# Mutating a helical minibinder against an HxlR-type helix-turn-helix protein

A phenylalanine stands out in the site addressed here, with hydrophobic helical surface to one side and a lysine-rich stretch to the other. The site belongs to an HTH hxlR-type domain-containing protein from Candidatus Micrarchaeota, and the binder is an 83-residue, three-helix minibinder. Every structure and binding effect described below is predicted by computation, not measured.

Target sequence, possibly one domain of the protein: MEKTDFSDEDLAYIKNIATVFSQKWTMKIVLKLNSDGDSGMGFNELMKNLDSISAAVLSSRLKILQKWGYLEREVRTGPPTRTSYRLSMKGRDLIKVANFVLAHRGKTRVGTEMLNNTSF

Starting binder: NSEEEDRLEFKIMANLLFILIDLGEEALKKGGSEKLVEIIAEVMKIFEANFPEDELDDEQKKEKEELRKRLEELMKKVEEANQ

A model of the two together, with the target as the first chain:
Amino acid sequence: MEKTDFSDEDLAYIKNIATVFSQKWTMKIVLKLNSDGDSGMGFNELMKNLDSISAAVLSSRLKILQKWGYLEREVRTGPPTRTSYRLSMKGRDLIKVANFVLAHRGKTRVGTEMLNNTSF
Amino acid sequence: NSEEEDRLEFKIMANLLFILIDLGEEALKKGGSEKLVEIIAEVMKIFEANFPEDELDDEQKKEKEELRKRLEELMKKVEEANQ
């Protein structure tokens, strides 16, 4: 019996990741945080690493990602106050989903053409 | 380098939709879930809203039209199966 039954929770998850994947910058933020490992990145550091993003857009995207549990925000008080952002375990799983989707070579023409063009 | 950025999000969403439509077609063969097809239609609406035609190159327009056609055919088959 093939597994094609989806719970309401599964379907809500599909909608949520589609929203995250479709918004400009969100996956690039996730990927950048992943490449930096477990140390996390500050707001200004992220802005420097994400060419041409505005502070307002970055703040908005970080809030959405935090709200949905894909990243964690840490604030250290002091002079100066420091804020850093790290991927949660759920955020790392999002990368696995994105990698699967980008690597899909099955019966979709989009996936096959994209990978072929990248190779050449 | 906004063209590369638009290509990434577009490629992820397009690939996701092709995968979901494939799953919807398989589900229909097995007596499938109308809920899955409804979610695919919602994902397509998100895709349309975030990648309007005037921001796409010719290849992206072709990919988007193919997705639109496949979803329309899937939705028709679901309606026929319910009648």

At the start, the binder's first helix lies against target Phe21, Val101 and Leu102, while its second runs from target Phe6 to Ser22. Mutations are always in the binder. Each variant is made from, and compared with, the working design, meaning the best one so far.

## 1. Glu5 to Gln, Glu9 to Lys

Both positions are in the first helix, where Glu5 rests against target Lys28 and Glu9 grazes target Phe21, Lys24, Lys28 and their neighbours. Predicted affinity falls sharply. Gln5 now only brushes Lys28, and Lys9 makes glancing contacts. Removing two negative charges and adding a positive one probably suits these target lysines poorly.

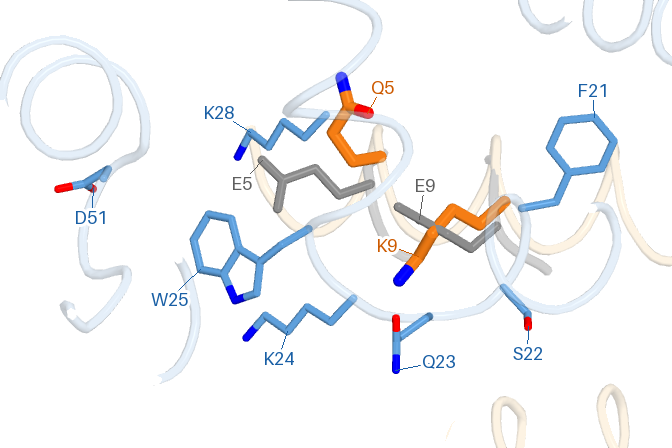
Glu9 to Lys and Glu5 to Gln near target Phe21, Lys24 and Lys28, with old side chains gray, new ones orange and target residues blue. Here and below, any dashes link polar atoms that lie close in one sampled model; the text counts only contacts that most of the models share.

## 2. Phe18 to His, Leu23 to Val, Asn50 to Glu

In the first helix, Phe18 and Leu23 lightly touch target Thr108 and Phe6, respectively; in the second, Asn50 hydrogen-bonds to target Ser22. The variant ranks lower. His18 meets target Arg105, Val23 presses on Phe6, and Glu50 gains a salt bridge to target Arg61 and a hydrogen bond to the target's Lys24 backbone. These look favorable, but the binder shifts and loses packing on target Ile14, Ala18 and Ser22, which may outweigh them.

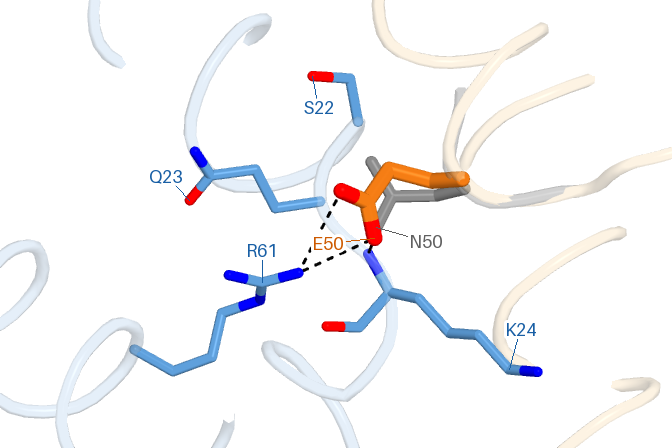
Asn50 to Glu near target Ser22, Lys24 and Arg61, with the old binder laid onto the new pose.

## 3. Phe18 to Lys, Ile46 to Glu

Phe18 skims target Thr108, and Ile46, in the second helix, lies loosely over target Lys15, Ala18, Thr19 and Ser22. Computed binding goes down. Lys18 finds no lasting partner and Glu46 only grazes Ser22, while the binder moves and gives up packing on target Ala18 and His104. Two hydrophobic side chains have become charged without forming salt bridges to the target, a plausible cost.

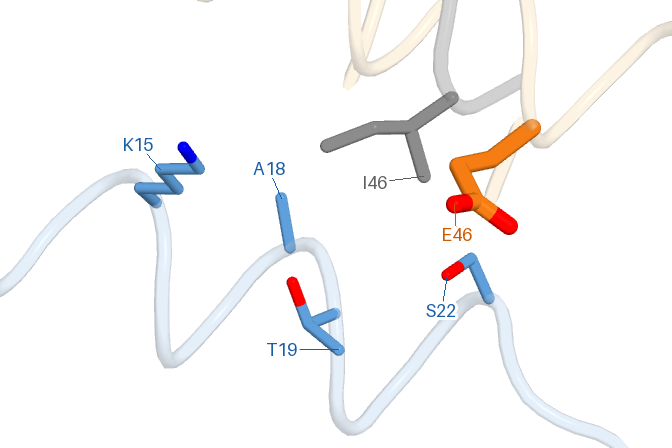
Ile46 to Glu beside target Lys15, Ala18, Thr19 and Ser22.

## 4. Asn1 to Ser, Glu26 to Ser, Lys35 to Ala

Asn1, at the amino terminus, and Glu26, in the first helix, have no stable target contacts. Lys35, in the second helix, pairs with target Asp8 and lies against target Leu11. This variant is predicted to bind more weakly. Ser1 stays free, Ser26 skims target Thr112, and the binder shifts. Ala35 has no charge and hardly reaches Leu11, making it the likeliest cause.

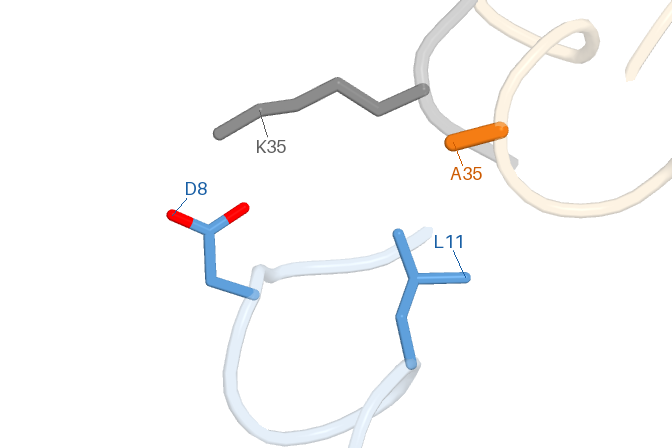
Lys35 to Ala opposite target Asp8 and Leu11.

## 5. Asp6 to Lys, Glu63 to Arg

Asp6, in the first helix, just reaches target Lys24, while Glu63, in the third, makes no persistent target contact. Computed binding goes down steeply. Lys6 has no steady partner, Arg63 approaches target Arg105, and the shifted binder loses contacts with target Ser22. Both mutations put positive charge near basic target residues, so repulsion is a reasonable inference.

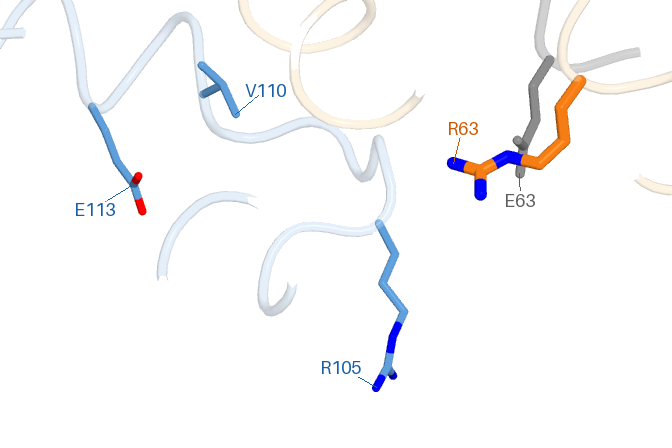
Glu63 to Arg near target Arg105, Val110 and Glu113.

## 6. Asn1 to Lys, Glu5 to Gln, Asn50 to Gln

Asn1 is free of the target, Glu5 leans on target Lys28, and Asn50 hydrogen-bonds to target Ser22. Predicted affinity falls. Lys1 reaches target Asp51 and Gln5 stays on Lys28, but Gln50 touches Ser22 without the hydrogen bond, and binder Phe51 loses its packing there. The looser hold on Ser22 and the added net positive charge may both contribute.

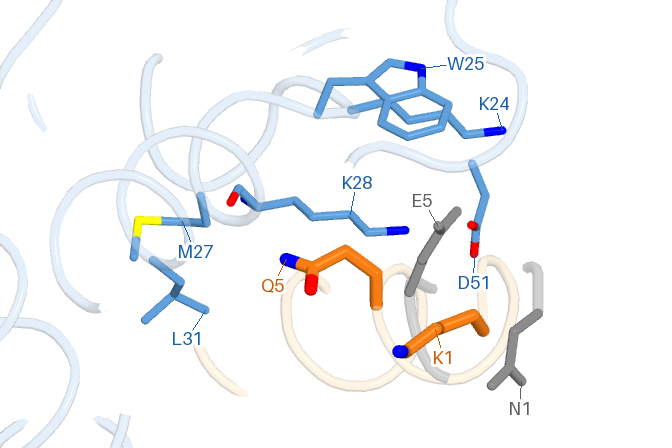
Glu5 to Gln and Asn1 to Lys, with target Lys24, Lys28 and Asp51.

## 7. Asn50 to Asp, Glu66 to Lys

Asn50 is bonded to target Ser22, and Glu66, in the third helix, brushes target Arg109. The result ranks lower. Asp50 engages the target's Lys24 backbone and Arg61, while Lys66 has no regular contact. As in variant 2, the binder shifts and loses packing on target Ile14 and Ala18, so the new salt bridge may come at the expense of fit elsewhere.

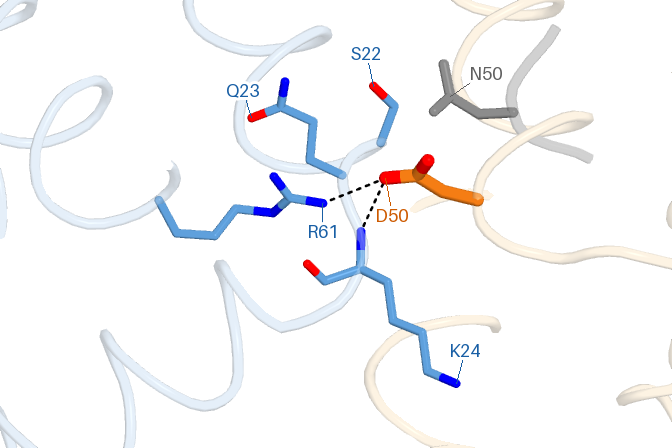
Asn50 to Asp among target Ser22, Gln23, Lys24 and Arg61.

## 8. Leu8 to Ile, Glu42 to Gln

Leu8, in the first helix, sits on target Leu102, and Glu42, in the second, forms a salt bridge with target Lys15. Computed binding is essentially unchanged, and the working design stays. Ile8 keeps Leu102 and adds target Leu115, Gln42 hydrogen-bonds to Lys15, and binder Glu63 pairs with target Arg105. Both substitutions are conservative and may be tolerated, or their effects may cancel.

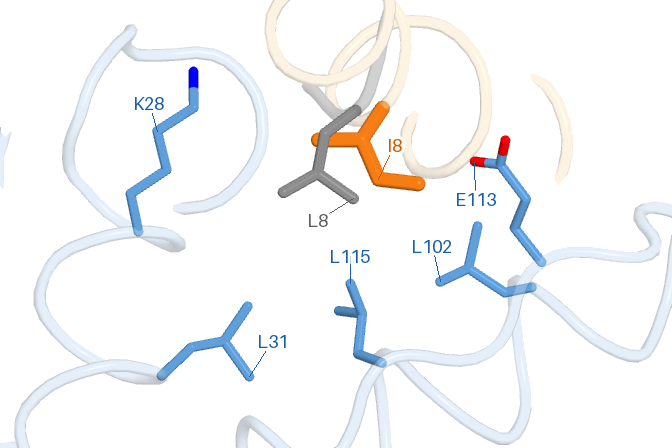
Leu8 to Ile near target Leu102 and Leu115.

## 9. Lys35 to Phe, Val43 to Lys

In the second helix, Lys35 contacts target Asp8 and Leu11, and Val43 covers target Ala18. The variant ranks far lower. Phe35 keeps Leu11 but cannot pair with Asp8. Lys43 stays on Ala18 and hydrogen-bonds to target Thr19, yet the binder shifts and loses packing on target Ile14 and His104. A long, charged side chain over a small nonpolar residue probably compounds the lost salt bridge.

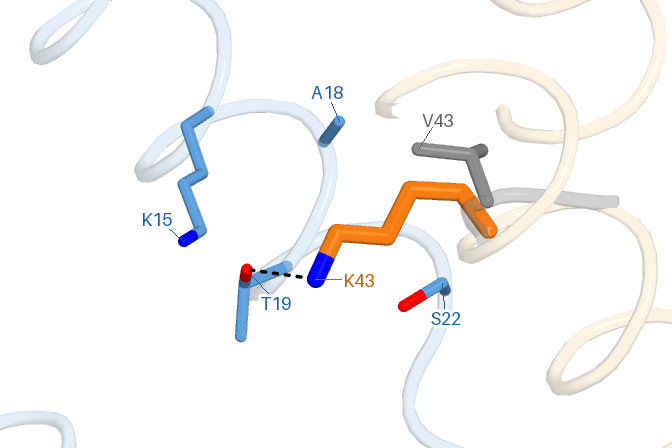
Val43 to Lys near target Ala18 and Thr19, with the old binder laid onto the new pose.

## 10. Met13 to Gly, Phe18 to His

Met13, in the first helix, lies across target Ala18, Phe21 and Ser22, while Phe18 grazes target Thr108. Predicted affinity rises, and this becomes the working design. Gly13 scarcely meets Phe21, and His18 has no steady partner. Binder Glu9, however, now hydrogen-bonds to the target backbone from Trp25 to Lys28, and Asn50 leaves target Ser22 for Lys24 and Arg61. Removing the methionine may let the helix settle more snugly, although its effect is not separated from that of His18.

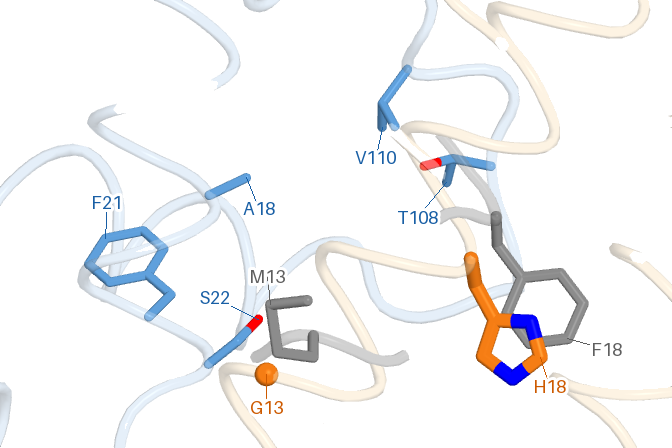
Met13 to Gly and Phe18 to His, with target Ala18, Phe21, Ser22 and Thr108.

## 11. Lys35 to Phe, Phe47 to His

Lys35 still pairs with target Asp8, and Phe47, in the second helix, rests on target Ser22. Computed binding goes down. Phe35 lies on target Leu11 and His47 stays on Ser22, so the evident loss is the salt bridge. This agrees with variants 4 and 9, though none changes Lys35 alone.

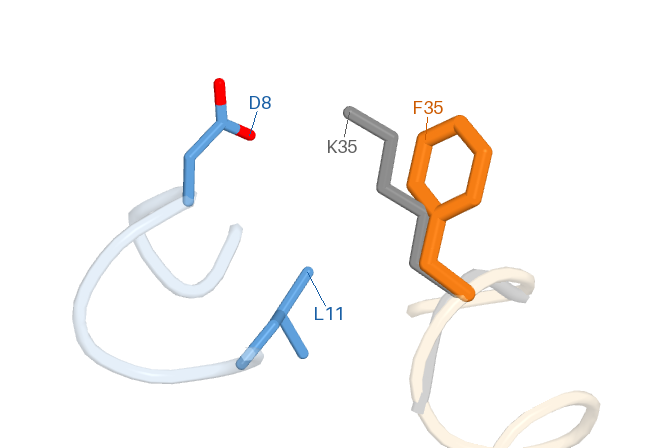
Lys35 to Phe facing target Asp8 and Leu11.

## 12. Glu5 to Ala, Glu9 to Tyr, Phe51 to Ile

Glu5 touches target Lys28, Glu9 bonds to the target backbone from Trp25 to Lys28, and Phe51, in the loop after the second helix, skims target Ser22 and Lys24. The variant is predicted to bind much more weakly. Ala5 and Ile51 lose contact, and Tyr9 lies on target Met27, Lys28 and Leu31 without the hydrogen bonds. Binder Asn50 also releases Lys24, suggesting that the bulky ring may hold the binder away from this stretch.

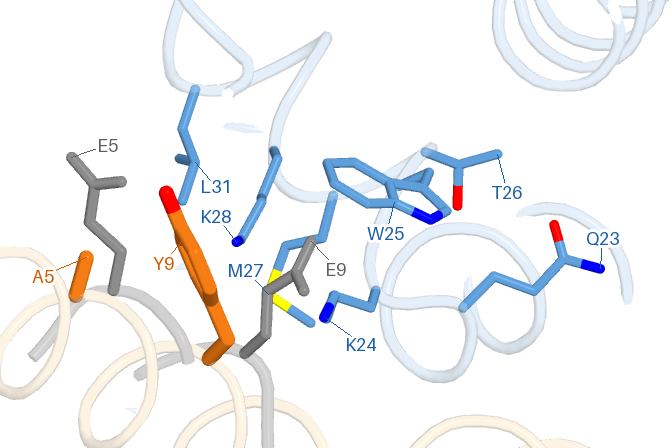
Glu9 to Tyr and Glu5 to Ala along target Gln23 to Lys28 and Leu31.

## 13. Lys30 to Ile, Phe51 to Gln

Lys30, late in the first helix, rests on target Thr4, and Phe51 lightly touches target Ser22 and Lys24. Predicted affinity falls. Ile30 loses Thr4, while Gln51 hydrogen-bonds to the Ser22 backbone. The binder also shifts, breaking its Asp6 salt bridge to target Lys28 and its Leu8 contact with target Leu102. One new hydrogen bond probably cannot repay these losses.

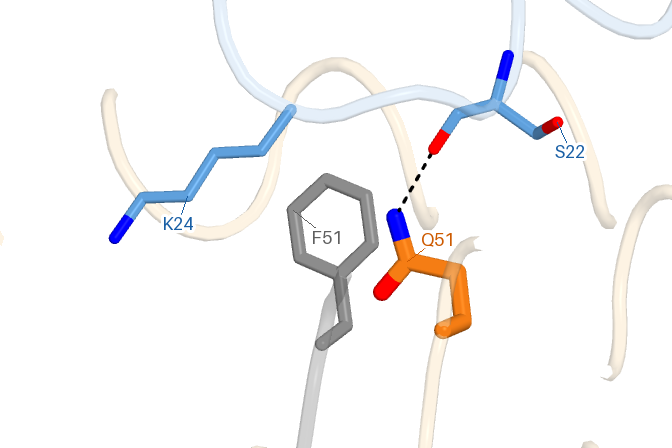
Phe51 to Gln beside target Ser22 and Lys24.

## 14. Leu36 to Ile, Asn50 to Ser

In the second helix, Leu36 covers target Phe6 and Leu11, and Asn50 hydrogen-bonds to target Arg61 and the Lys24 backbone. This variant ranks lower. Ile36 adds target Ile14, and Ser50 bonds to the target backbone at Ser22 and Lys24 but no longer to Arg61. Serine may be too short for that link, and binder Glu9 also loses hydrogen bonds to target Thr26 and Met27.

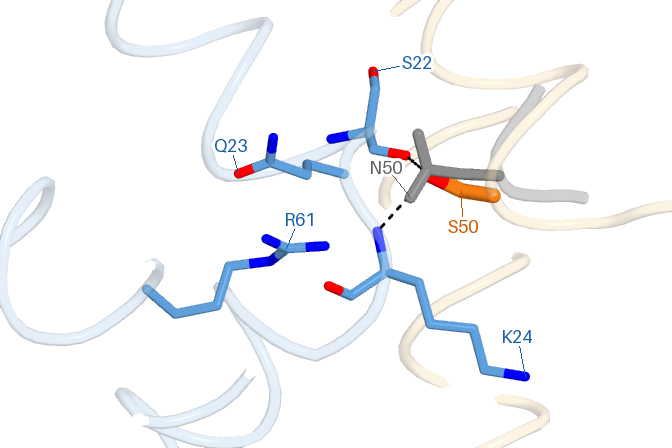
Asn50 to Ser near target Ser22, Lys24 and Arg61.

## 15. Glu9 to Trp, Phe51 to Glu

Glu9 is nestled against target Lys24 through Lys28, and Phe51 grazes target Ser22 and Lys24. Computed binding goes down by a wide margin. Trp9 packs only against Lys24, and Glu51 hardly reaches it. Binder Asp6 gains a salt bridge to Lys24, but Asn50 loses its bond to target Arg61. Like tyrosine, tryptophan seems too large for position 9.

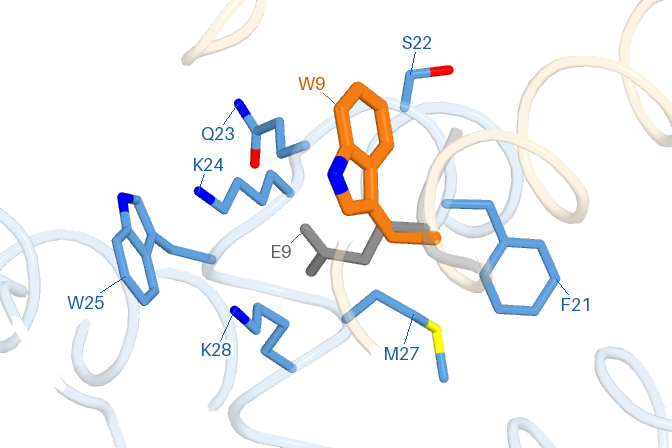
Glu9 to Trp near target Phe21, Lys24, Met27 and Lys28.

## 16. Leu16 to Arg, Ile46 to Val, Glu55 to Ile

Leu16, in the first helix, sits among target Ala18, Phe21 and Val101. Ile46 covers target Thr19 and Ser22, and the loop residue Glu55 pairs with target Lys24. The variant ranks far lower. No reliable binding arrangement emerges, so its contacts cannot be described. An arginine in the hydrophobic centre is the main suspect, though removing the Glu55 charge may also matter.

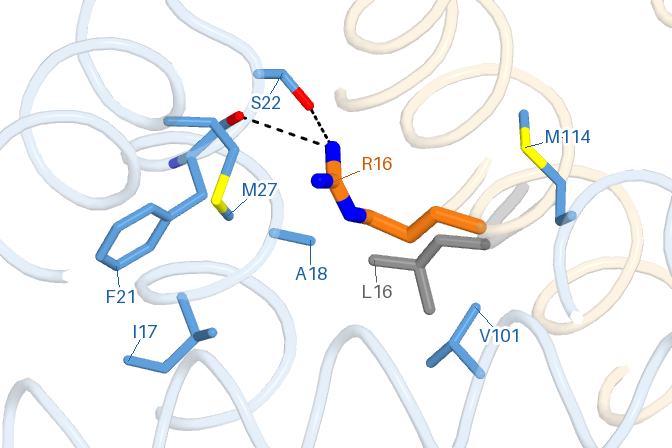
Leu16 to Arg, with target Ile17, Ala18, Phe21 and Val101.

## 17. Glu9 to Val, Leu16 to Phe, Asn50 to Glu

Glu9 bonds to the target backbone from Trp25 to Lys28, Leu16 contacts target Ala18, Phe21 and Val101, and Asn50 bonds to target Lys24 and Arg61. The variant is predicted to bind more tightly and becomes the working design. Val9 gives up the hydrogen bonds but fits against target Lys24 and Met27. Phe16 adds target Ile17, and Glu50 forms a salt bridge with Arg61. Binder His18 now hydrogen-bonds to target Arg105, and Leu20 regains target Ile14. Fuller hydrophobic packing and the new charge pair are plausible reasons, but no single mutation can be credited.

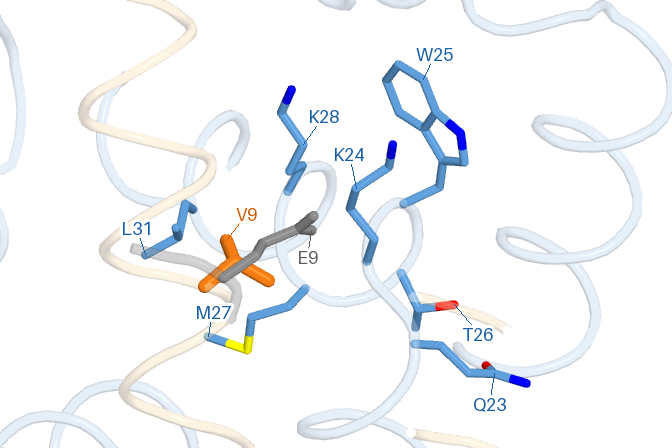
Glu9 to Val near target Lys24, Met27 and Lys28.

## 18. Ile12 to Met, Glu50 to Tyr

Ile12, in the first helix, fits against target Phe21, Ala98 and Leu102, and Glu50 holds target Arg61 and the Lys24 backbone. Predicted affinity falls sharply. Met12 reaches target Met27 and Leu31 but leaves Phe21. Tyr50 keeps only a hydrogen bond to Arg61 and packing on target Gln23, and binder Leu20 loses target Ile14. Either the disturbed central packing or the lost salt bridge could be responsible.

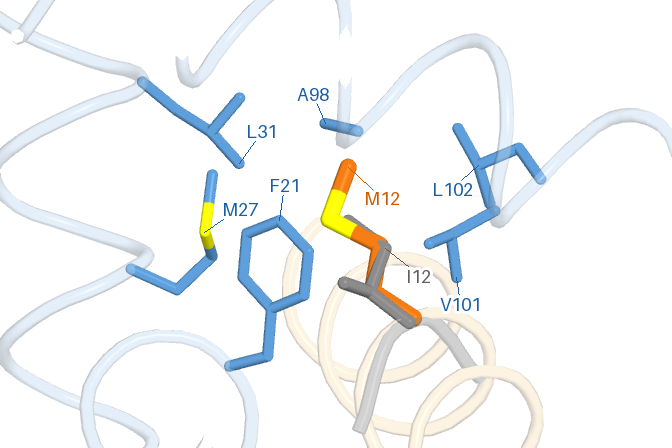
Ile12 to Met among target Phe21, Met27, Leu31, Ala98 and Leu102.

## The resulting design

Variant 17 is the best overall, carrying Gly13 and His18 from variant 10 along with Val9, Phe16 and Glu50. It ranks far higher than the starting binder, and its interface is predicted with confidence.

Final binder: NSEEEDRLVFKIGANFLHILIDLGEEALKKGGSEKLVEIIAEVMKIFEAEFPEDELDDEQKKEKEELRKRLEELMKKVEEANQ

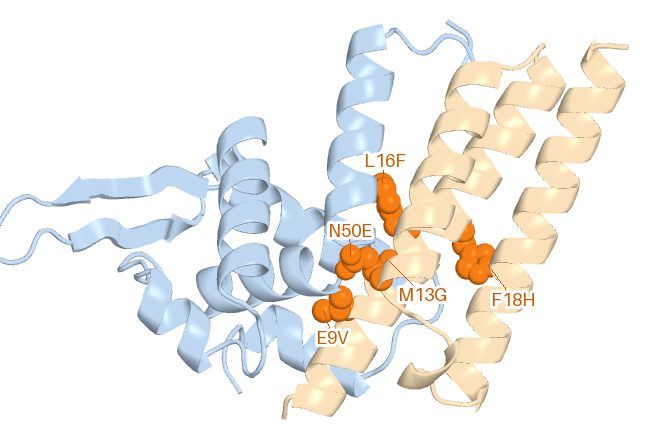
The whole final complex, with the target pale blue, the binder pale orange and side chains that differ from the start as orange spheres.

## What the target wants from a binder

The predictions favor a hydrophobic centre, with binder Ile12 and Phe16 against target Phe21, and Leu8, Ile12 and Ile19 covering target Val101 and Leu102. Binder Leu20, Leu36, Ile39 and Val43 extend this surface over target Phe6, Leu11, Ile14 and Ala18. Binder Asn15 adds a hydrogen bond to the Val101 backbone. Compact residues appear to suit positions 9 and 13, here valine and glycine.

Around that centre, the predictions favor complementary charges: binder Lys35 for target Asp8, Asp6 for target Lys28, Glu55 for target Lys24, and Glu50 for target Arg61. That last pair helps in no variant built on the starting design, so its value may depend on the surrounding fit. Target Lys15 appears to accept either glutamate or glutamine at binder position 42.

The predictions disfavor large aromatic rings at binder position 9, charged residues at 16 and 43, loss of Lys35, and added positive charge near target Lys24, Lys28 or Arg105. Because every variant combines mutations, each of these position-specific preferences remains an inference.